# Shaping a nanobody against a luciferase domain-containing protein

The starting design is a 119-residue nanobody that sits against a mostly helical face of a luciferase domain-containing protein from Streptosporangiaceae. Every structure and effect described here comes from computational prediction, not from measurement.

Target sequence: MLSRWRPVRDDSNMAVRAHTSDRSTEGVANVAAQLVRWPDLALKRTRRGLGFRSGGREIVRMPGDHTAELLLTTAVIDRWARVLTDCRRVTPGRDAGWVTMTIEGKADADLFLSLVSVAIKVNQASR

Starting binder: QVQLQESGGGLVQSGGSLRLSCAASRNISYPFQMGWYRQAPGNQRELVASIFLDIFAIYVDSVKGRFTISRDIAENTVYLQMNSLNPEDTAVYYCKGESITGSGFEDYWGKGTQVTVSS

Predicted structure:
């Protein structure tokens, strides 16, 4: 895919960057396992799957094995519209301020985790 | 207050290479985005390359395959490796940083560094 995003090159000495880009049949499971350790998030199980709350507000939803949703807010989406469009892994969600990602490998998981960090910060700042 | 300082500009012959550096005066809090913009005389400032969330880079079409953006997190420095330069790359190159703070989005601009490509 010509529009596939590229990992950031880090010029520091990172001895552990040798990494297989293998498949993941349970992409959101790995992300969820990491998110449960984050002190700013509270896990909530729902009929529709796992959810995570920040400050009492649901900001992450995982309705399927490879689908995750994130409350990124309209301000961030508007500000980063070009970058989000170019990565092609992030699409508008059904609800305002939400985005959807398909998570099928480590690169998708890493991007989603980074976006969750943003969402935590912007949803705290907007309270 | 974050200050961005570009370096590495200069005069180079067509087909040559330059490496631009942009050092931040201190570590900028995450989330952070850094990129390079350029402005030729009489033109609007345009995006050249940007690193998003330390995960992926985007490039304007005219520099794809020739320019590479990278970051040294430990040194708070972003680089732009510029290969196969041509006269159309002549411009002032600006480093830009963006972060989200308690007061919203904050943008930081360097003063710029001149790149001149002779034919």
């Amino acid at each position: 895919m010509l529009s596939r995003w590229r990992p950031v090159r880090d010029d520091s000495n990172m001895a552990v960057r040798a990494h297989t880009s293998d498949r993941s049949t349970e992409g959101v499971a790995n992300v969820a396992a990491q998110l449960v350790r984050w002190p700013d998030l509270a896990l909530k199980r729902t009929r529709r799957g796992l959810g995570f709350r920040s400050g009492g507000r649901e900001i992450v939803r995982m309705p399927g094995d490879h689908t995750a949703e994130l409350l990124l807010t309209t301000a961030v989406i508007d500000r980063w519209a070009r970058v989000l469009t170019d990565c092609r892994r992030v699409t508008p969600g059904r609800d305002a301020g939400w985005v959807t990602m398909t998570i099928e490998g480590k690169a998708d998981a890493d991007l989603f985790l980074s976006l969750v960090s943003v969402a935590i910060k912007v949803n705290q700042a907007s309270r | 207050q974050v200050q961005l300082q570009e370096s590495g500009g200069g005069l180079v012959q067509s087909g040559g290479s330059l490496r631009l550096s942009c050092a931040a005066s201190r570590n900028i809090s995450y989330p952070f985005q850094m990129g390079w913009y350029r402005q030729a005389p009489g033109n609007q400032r345009e995006l050249v390359a940007s690193i998003f969330l330390d995960i992926f880079a985007i490039y304007v079409d005219s520099v794809k395959g020739r320019f590479t953006i990278s970051r040294d997190i430990a040194e708070n420095t972003v680089y732009l490796q510029m290969n196969s330069l041509n006269p159309e790359d002549t411009a002032v190159y600006y480093c830009k940083g963006e972060s989200i703070t308690g007061s919203g989005f904050e943008d930081y601009w360097g003063k710029g560094t001149q790149v001149t490509v002779s034919s």

Numbering is sequential along each chain and follows no antibody scheme. All three binding loops reach the target. In CDR1, Tyr30 and Pro31 meet the target helix that carries Ser114 and Lys121. In CDR2, Phe52, Leu53, Ile55, Phe56 and Ile58 cover a nonpolar patch that includes target Trp80, Val83, Leu84 and Leu111. In CDR3, Ile100 and Phe105 lie against target Trp80, while Glu98 and Asp107 form salt bridges with target Arg79. This design is our first running best.

## 1. F52Y+F56V

Compared with the running best, the predicted binding outcome for F52Y+F56V is a loss. Binder Phe52 rests on target Trp80, Val83, Leu84 and Leu115, and Phe56 on target Val83, Cys87 and Leu111. The mutant cannot be placed reliably. A hydroxyl in a nonpolar patch may be costly, as may valine's shorter reach, but we cannot separate the two. Neither swap is kept.

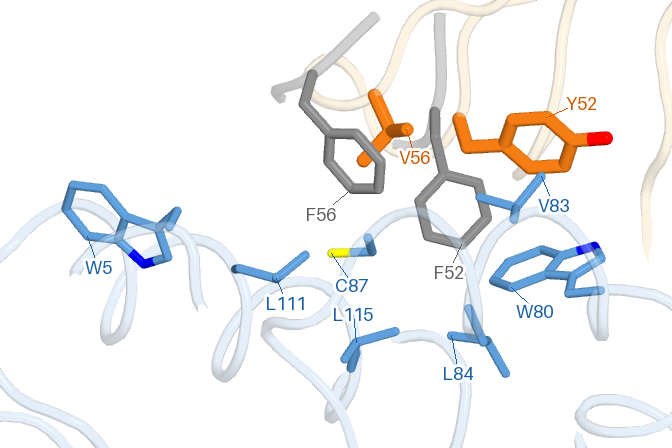
F52Y+F56V, with old side chains in gray, new ones in orange and target residues, including Trp80, Val83 and Leu111, in blue. Here and below, any dashes link polar atoms that lie close in one sampled model; the text counts only contacts that most of the models share.

## 2. Q33Y

Bearing Q33Y, the binder is predicted to bind more strongly. In CDR1, Gln33 only grazes target Trp80 and Val83, whereas tyrosine settles against Trp80, plausibly because its ring offers a broad surface to the indole. The binder also shifts: Pro31 leaves target Val118 and Lys121, and Phe32 takes up both, along with Trp80. This mutant becomes the running best.

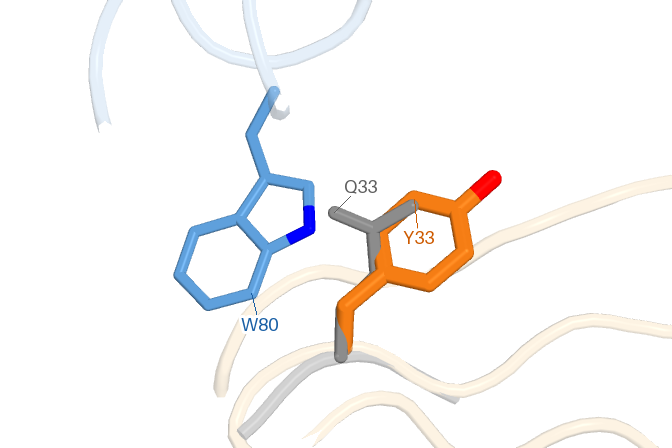
Q33Y beside target Trp80, with the old binder laid onto the new pose.

## 3. G102P+G104D

Should the binder carry G102P+G104D, its affinity is expected to fall. Both CDR3 glycines merely brush target Ala125, and the mutant has no dependable pose, so contacts explain little. Glycine allows backbone shapes that other residues resist, and the loop may need that freedom at one of these sites. Both swaps are dropped.

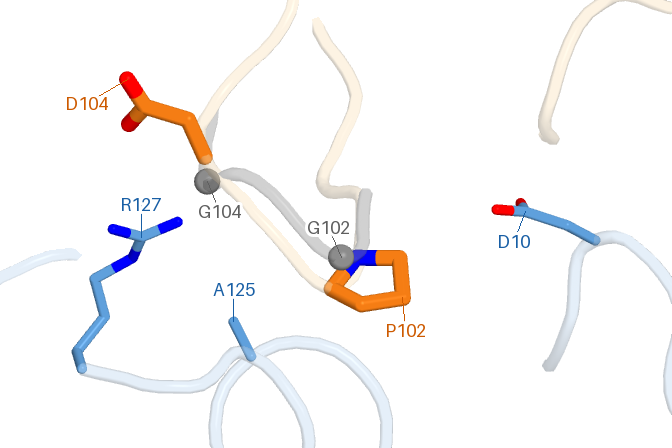
G102P+G104D laid onto the earlier design's pose, with target Asp10, Ala125 and Arg127.

## 4. T101E

With T101E present, the binder's modelled hold loosens. Thr101 in CDR3 skims target Ala125, and glutamate finds no lasting partner. The binder moves, and its framework residue Leu47 loses contact with target Arg82. The cost may therefore be indirect, and we keep threonine.

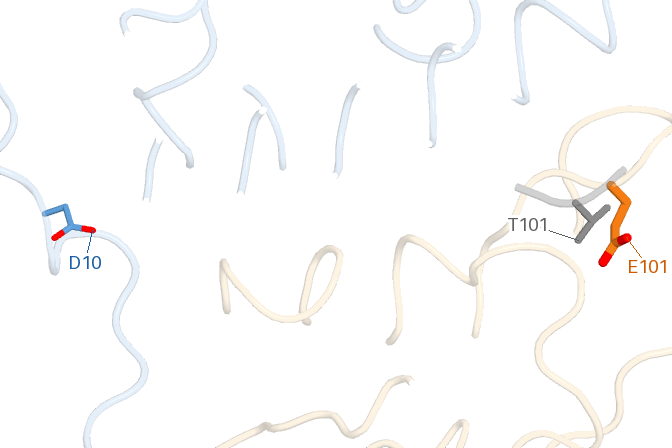
T101E with target Asp10.

## 5. F52Y+I100A

For F52Y+I100A, the predicted outcome against the running best is a large loss. Binder Phe52 touches target Trp80, Val83 and Leu84, while Ile100 touches target Trp80, Lys121 and Val122. No reliable pose emerges for the mutant. Adding polarity to one neighbour of Trp80 while shortening another probably disturbs the nonpolar core, though each swap's share is unknown. The running best stands.

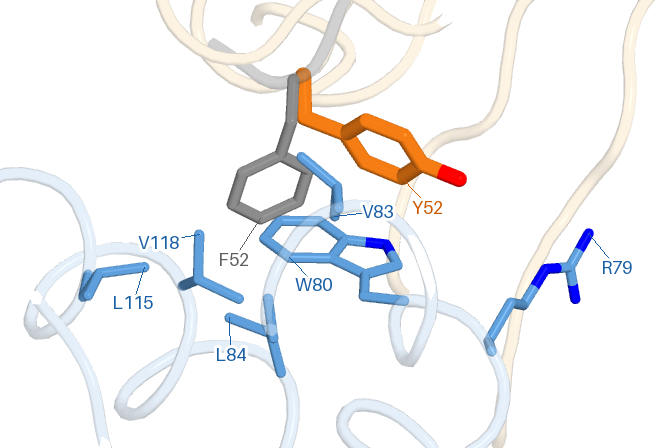
F52Y among target Arg79, Trp80, Val83, Leu84, Leu115 and Val118.

## 6. Y33F

Carrying Y33F, the binder is predicted to bind less strongly. Tyr33 lies against target Trp80, but phenylalanine makes only glancing contact with target Val83. As the pose changes, binder Leu47 and Ile58 lose target Arg82, Tyr30 replaces Phe32 at target Lys121, and Leu53 gains target Leu115. A ring alone seems insufficient here: the hydroxyl appears to matter, although the contacts reveal no partner for it. Tyr33 stays.

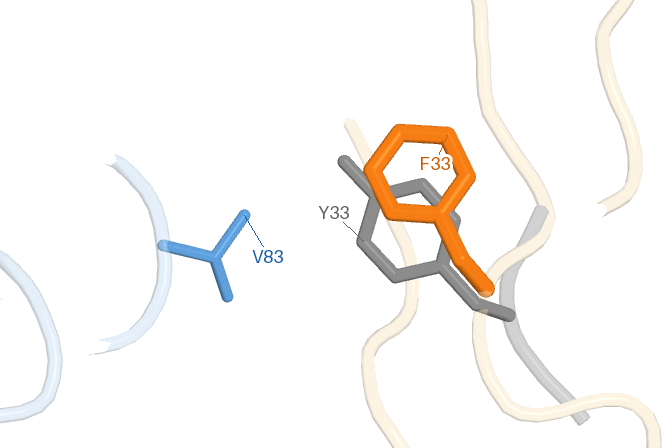
Y33F near target Val83, with the old binder laid onto the new pose.

## 7. F105Y

If the binder takes F105Y, its computed affinity falls sharply. Phe105 in CDR3 nestles among target Ala75, Val76, Arg79 and Trp80, and the mutant cannot be positioned with confidence. A likely reason is that this site has neither room nor a hydrogen-bond partner for a hydroxyl. Notice that the group favored at position 33 is disfavored here. We retain Phe105.

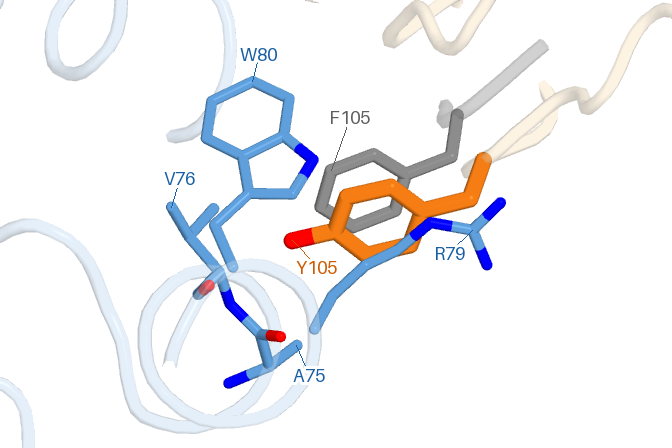
F105Y with target Ala75, Val76, Arg79 and Trp80.

## 8. Y30N+F52P

Once Y30N+F52P is present, the predicted hold loosens greatly. In the running best, Tyr30 leans on target Trp5, and Phe52 on target Trp80, Val83 and Leu84. The mutant's placement is uncertain. Two aromatic surfaces vanish together, and proline may also distort the CDR2 backbone, so neither swap can take the blame alone. Both are discarded.

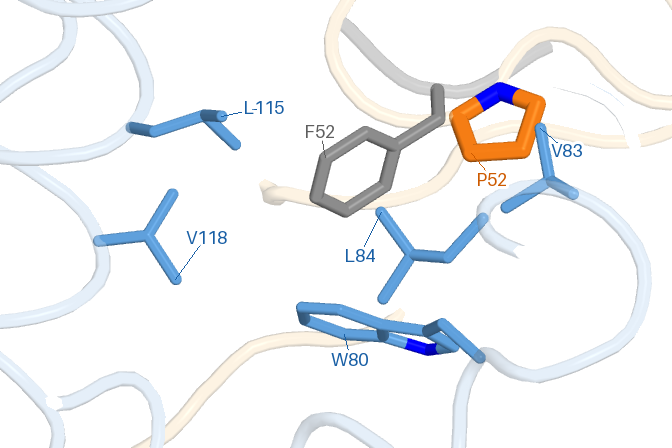
F52P laid onto the earlier design's pose, with target residues including Trp80, Val83 and Leu84.

## 9. F56L+G102R

Set against the running best, F56L+G102R gives a predicted gain in binding. Leu56 keeps the phenylalanine's contacts with target Cys87 and Leu111 and adds Val83. Arg102, like the glycine before it, hardly reaches target Ala125. Elsewhere, binder Leu47 and Glu98 lose packing against target Arg82 and Trp80, respectively. The contacts suggest that branched leucine fits this nonpolar edge well, but arginine may contribute too. Both swaps carry forward.

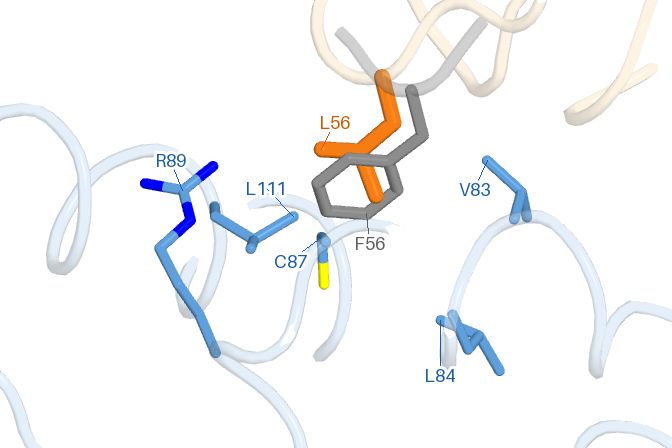
F56L with target Val83, Leu84, Cys87, Arg89 and Leu111.

## 10. S29N+L53F

Bearing S29N+L53F, the binder is expected to bind more weakly. Position 29 in CDR1 has no persistent target contact with either side chain. At position 53 in CDR2, phenylalanine keeps target Ser114 and trades Trp5 for Val118. That exchange does not clearly explain the loss. The running best is unchanged.

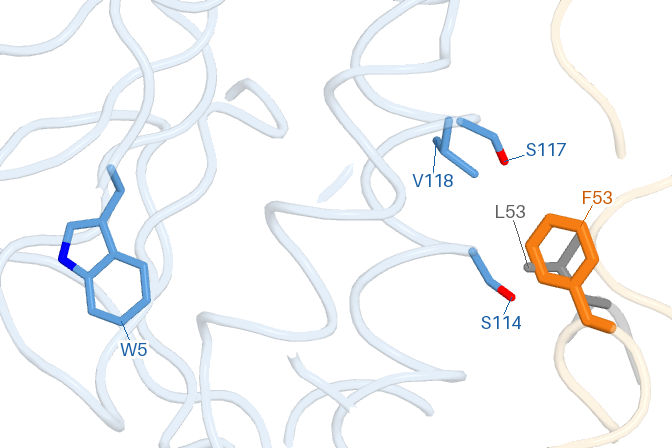
L53F with target Trp5, Ser114, Ser117 and Val118.

## 11. F52L+S103G

Should the binder carry F52L+S103G, its predicted affinity rises substantially. In the running best, Phe52 meets target Trp80, Val83, Leu115 and Val118. Leu52 concentrates on target Trp80, Val83 and Leu84, and binder Leu56 now reaches Leu84 as well. Position 103 in CDR3 makes no stable contact before or after.

The smaller, still nonpolar leucine may seat CDR2 more snugly on one helix, while glycine may relax CDR3. Neither effect is isolated. The double mutant becomes the running best.

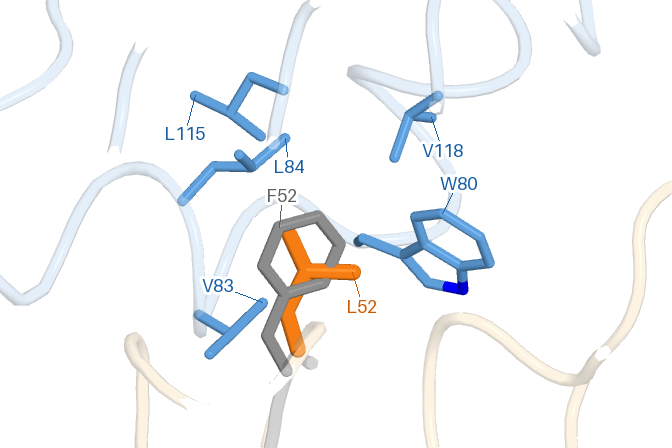
F52L among target Trp80, Val83, Leu84, Leu115 and Val118.

## 12. Y33R+L56R

With Y33R+L56R in place, the modelled hold weakens severely. Binder Tyr33 covers target Trp80 and Val83, and Leu56 covers target Val83, Leu84 and Leu111. The mutant finds no trustworthy pose. Burying a charge without a counter-charge is expensive, which probably makes this patch a poor home for the pair of arginines. We keep neither.

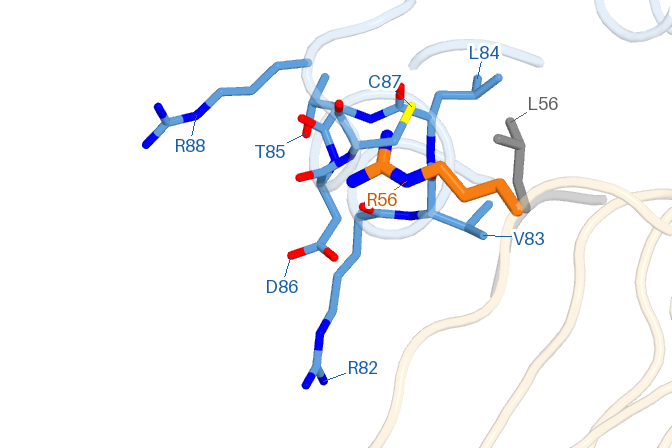
L56R laid onto the earlier design's pose, beside target Arg82 through Arg88.

## 13. T101E

Relative to the present running best, the predicted outcome for T101E is a wash. Threonine and glutamate both just graze target Ala125. The same swap moves the binder and is unfavorable in mutant 4, so its effect seems to depend on the surrounding sequence. With no clear gain, Thr101 remains.

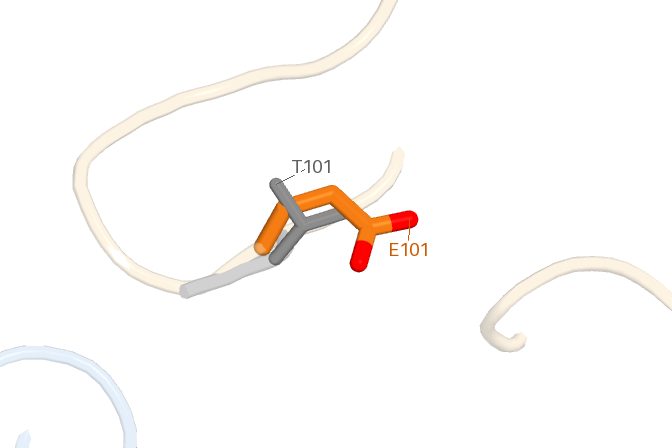
T101E, with no target residue close enough to be drawn.

## 14. F32W

Carrying F32W, the binder is predicted to bind far less strongly. Both rings at this CDR1 position contact target Trp80, Val118 and Lys121, so the partners alone do not account for the drop. Perhaps the larger indole fits awkwardly into the same space. Phe32 is retained.

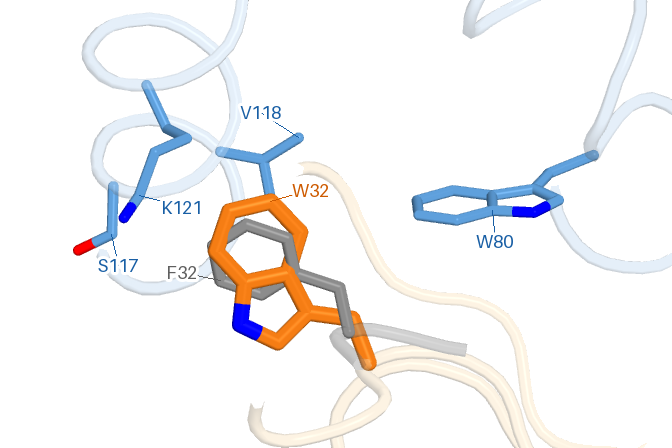
F32W with target Trp80, Ser117, Val118 and Lys121.

## 15. I100G

If the binder carries I100G, its affinity is expected to fall steeply. Ile100 bridges two target helices, touching Trp80 on one and Lys121 and Val122 on the other. Glycine scarcely reaches any of them, and the binder shifts. This single swap supports what mutant 5 could only suggest: position 100 seems to need nonpolar bulk. Isoleucine stays.

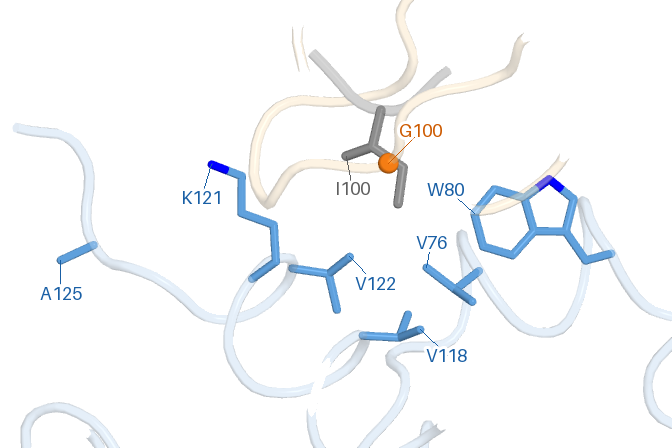
I100G with target residues including Trp80, Lys121 and Val122.

## 16. I58L+Y59T

With I58L+Y59T present, the predicted hold stays about the same. Leu58 lies on target Arg82, Val83 and Asp86, just as isoleucine does. Binder Tyr59 only brushes target Arg82, and threonine makes no consistent contact. A conservative swap beside a peripheral one apparently changes little, and neither is adopted.

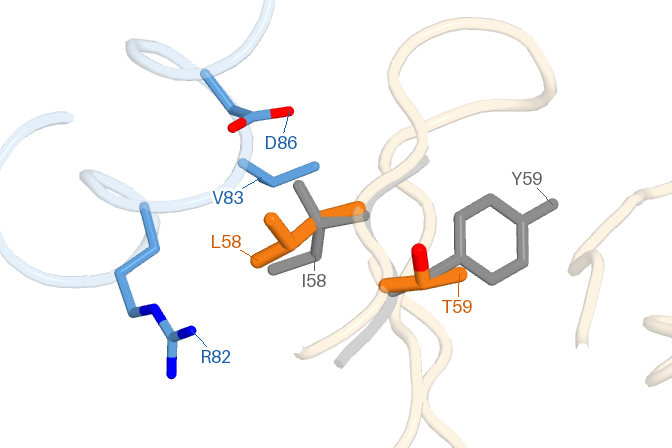
I58L+Y59T with target Arg82, Val83 and Asp86.

## What this target wants from a binder

The best design overall is mutant 11, which carries Q33Y+F52L+F56L+G102R+S103G and is predicted to bind far more strongly than the start.

Final binder: QVQLQESGGGLVQSGGSLRLSCAASRNISYPFYMGWYRQAPGNQRELVASILLDILAIYVDSVKGRFTISRDIAENTVYLQMNSLNPEDTAVYYCKGESITRGGFEDYWGKGTQVTVSS

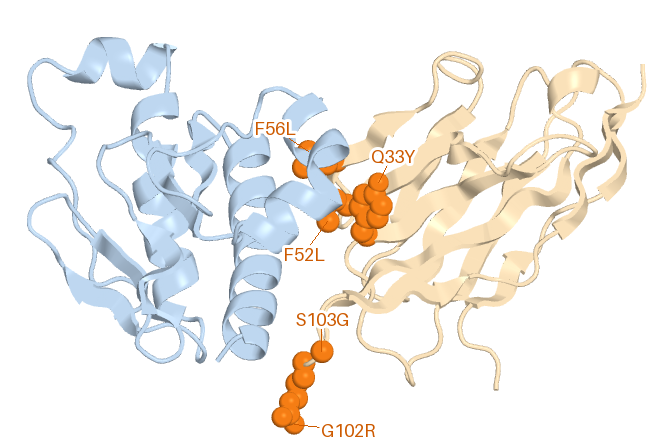
The whole final complex, with the target in pale blue, the binder in pale orange and side chains that differ from the start as orange spheres.

The predictions favor a close-fitting, largely nonpolar collar around target Trp80, built from binder positions 32, 33, 52, 100 and 105. Single swaps support phenylalanine at 32 and 105, tyrosine at 33 and isoleucine at 100. Over target Val83, Leu84 and Leu111, the favored design places leucines at 52 and 56, although each arrives with a CDR3 swap that may share the credit. Binder Leu53, Ile55 and Ile58 extend this aliphatic surface.

On the polar side, binder Glu98 and Asp107 pair with target Arg79, and Glu98 also hydrogen-bonds to target Trp80. These links appear in both the starting and final designs, but no mutant tests them, or the like charge of binder Lys96 nearby.

The predictions disfavor a larger ring at 32, loss of the hydroxyl at 33, an added hydroxyl at 105 and removal of the side chain at 100. Paired swaps also caution against tyrosine or proline at 52, valine at 56, and arginines at 33 and 56. Overall, they favor side chains that match the size of each site and keep charge off the nonpolar patch.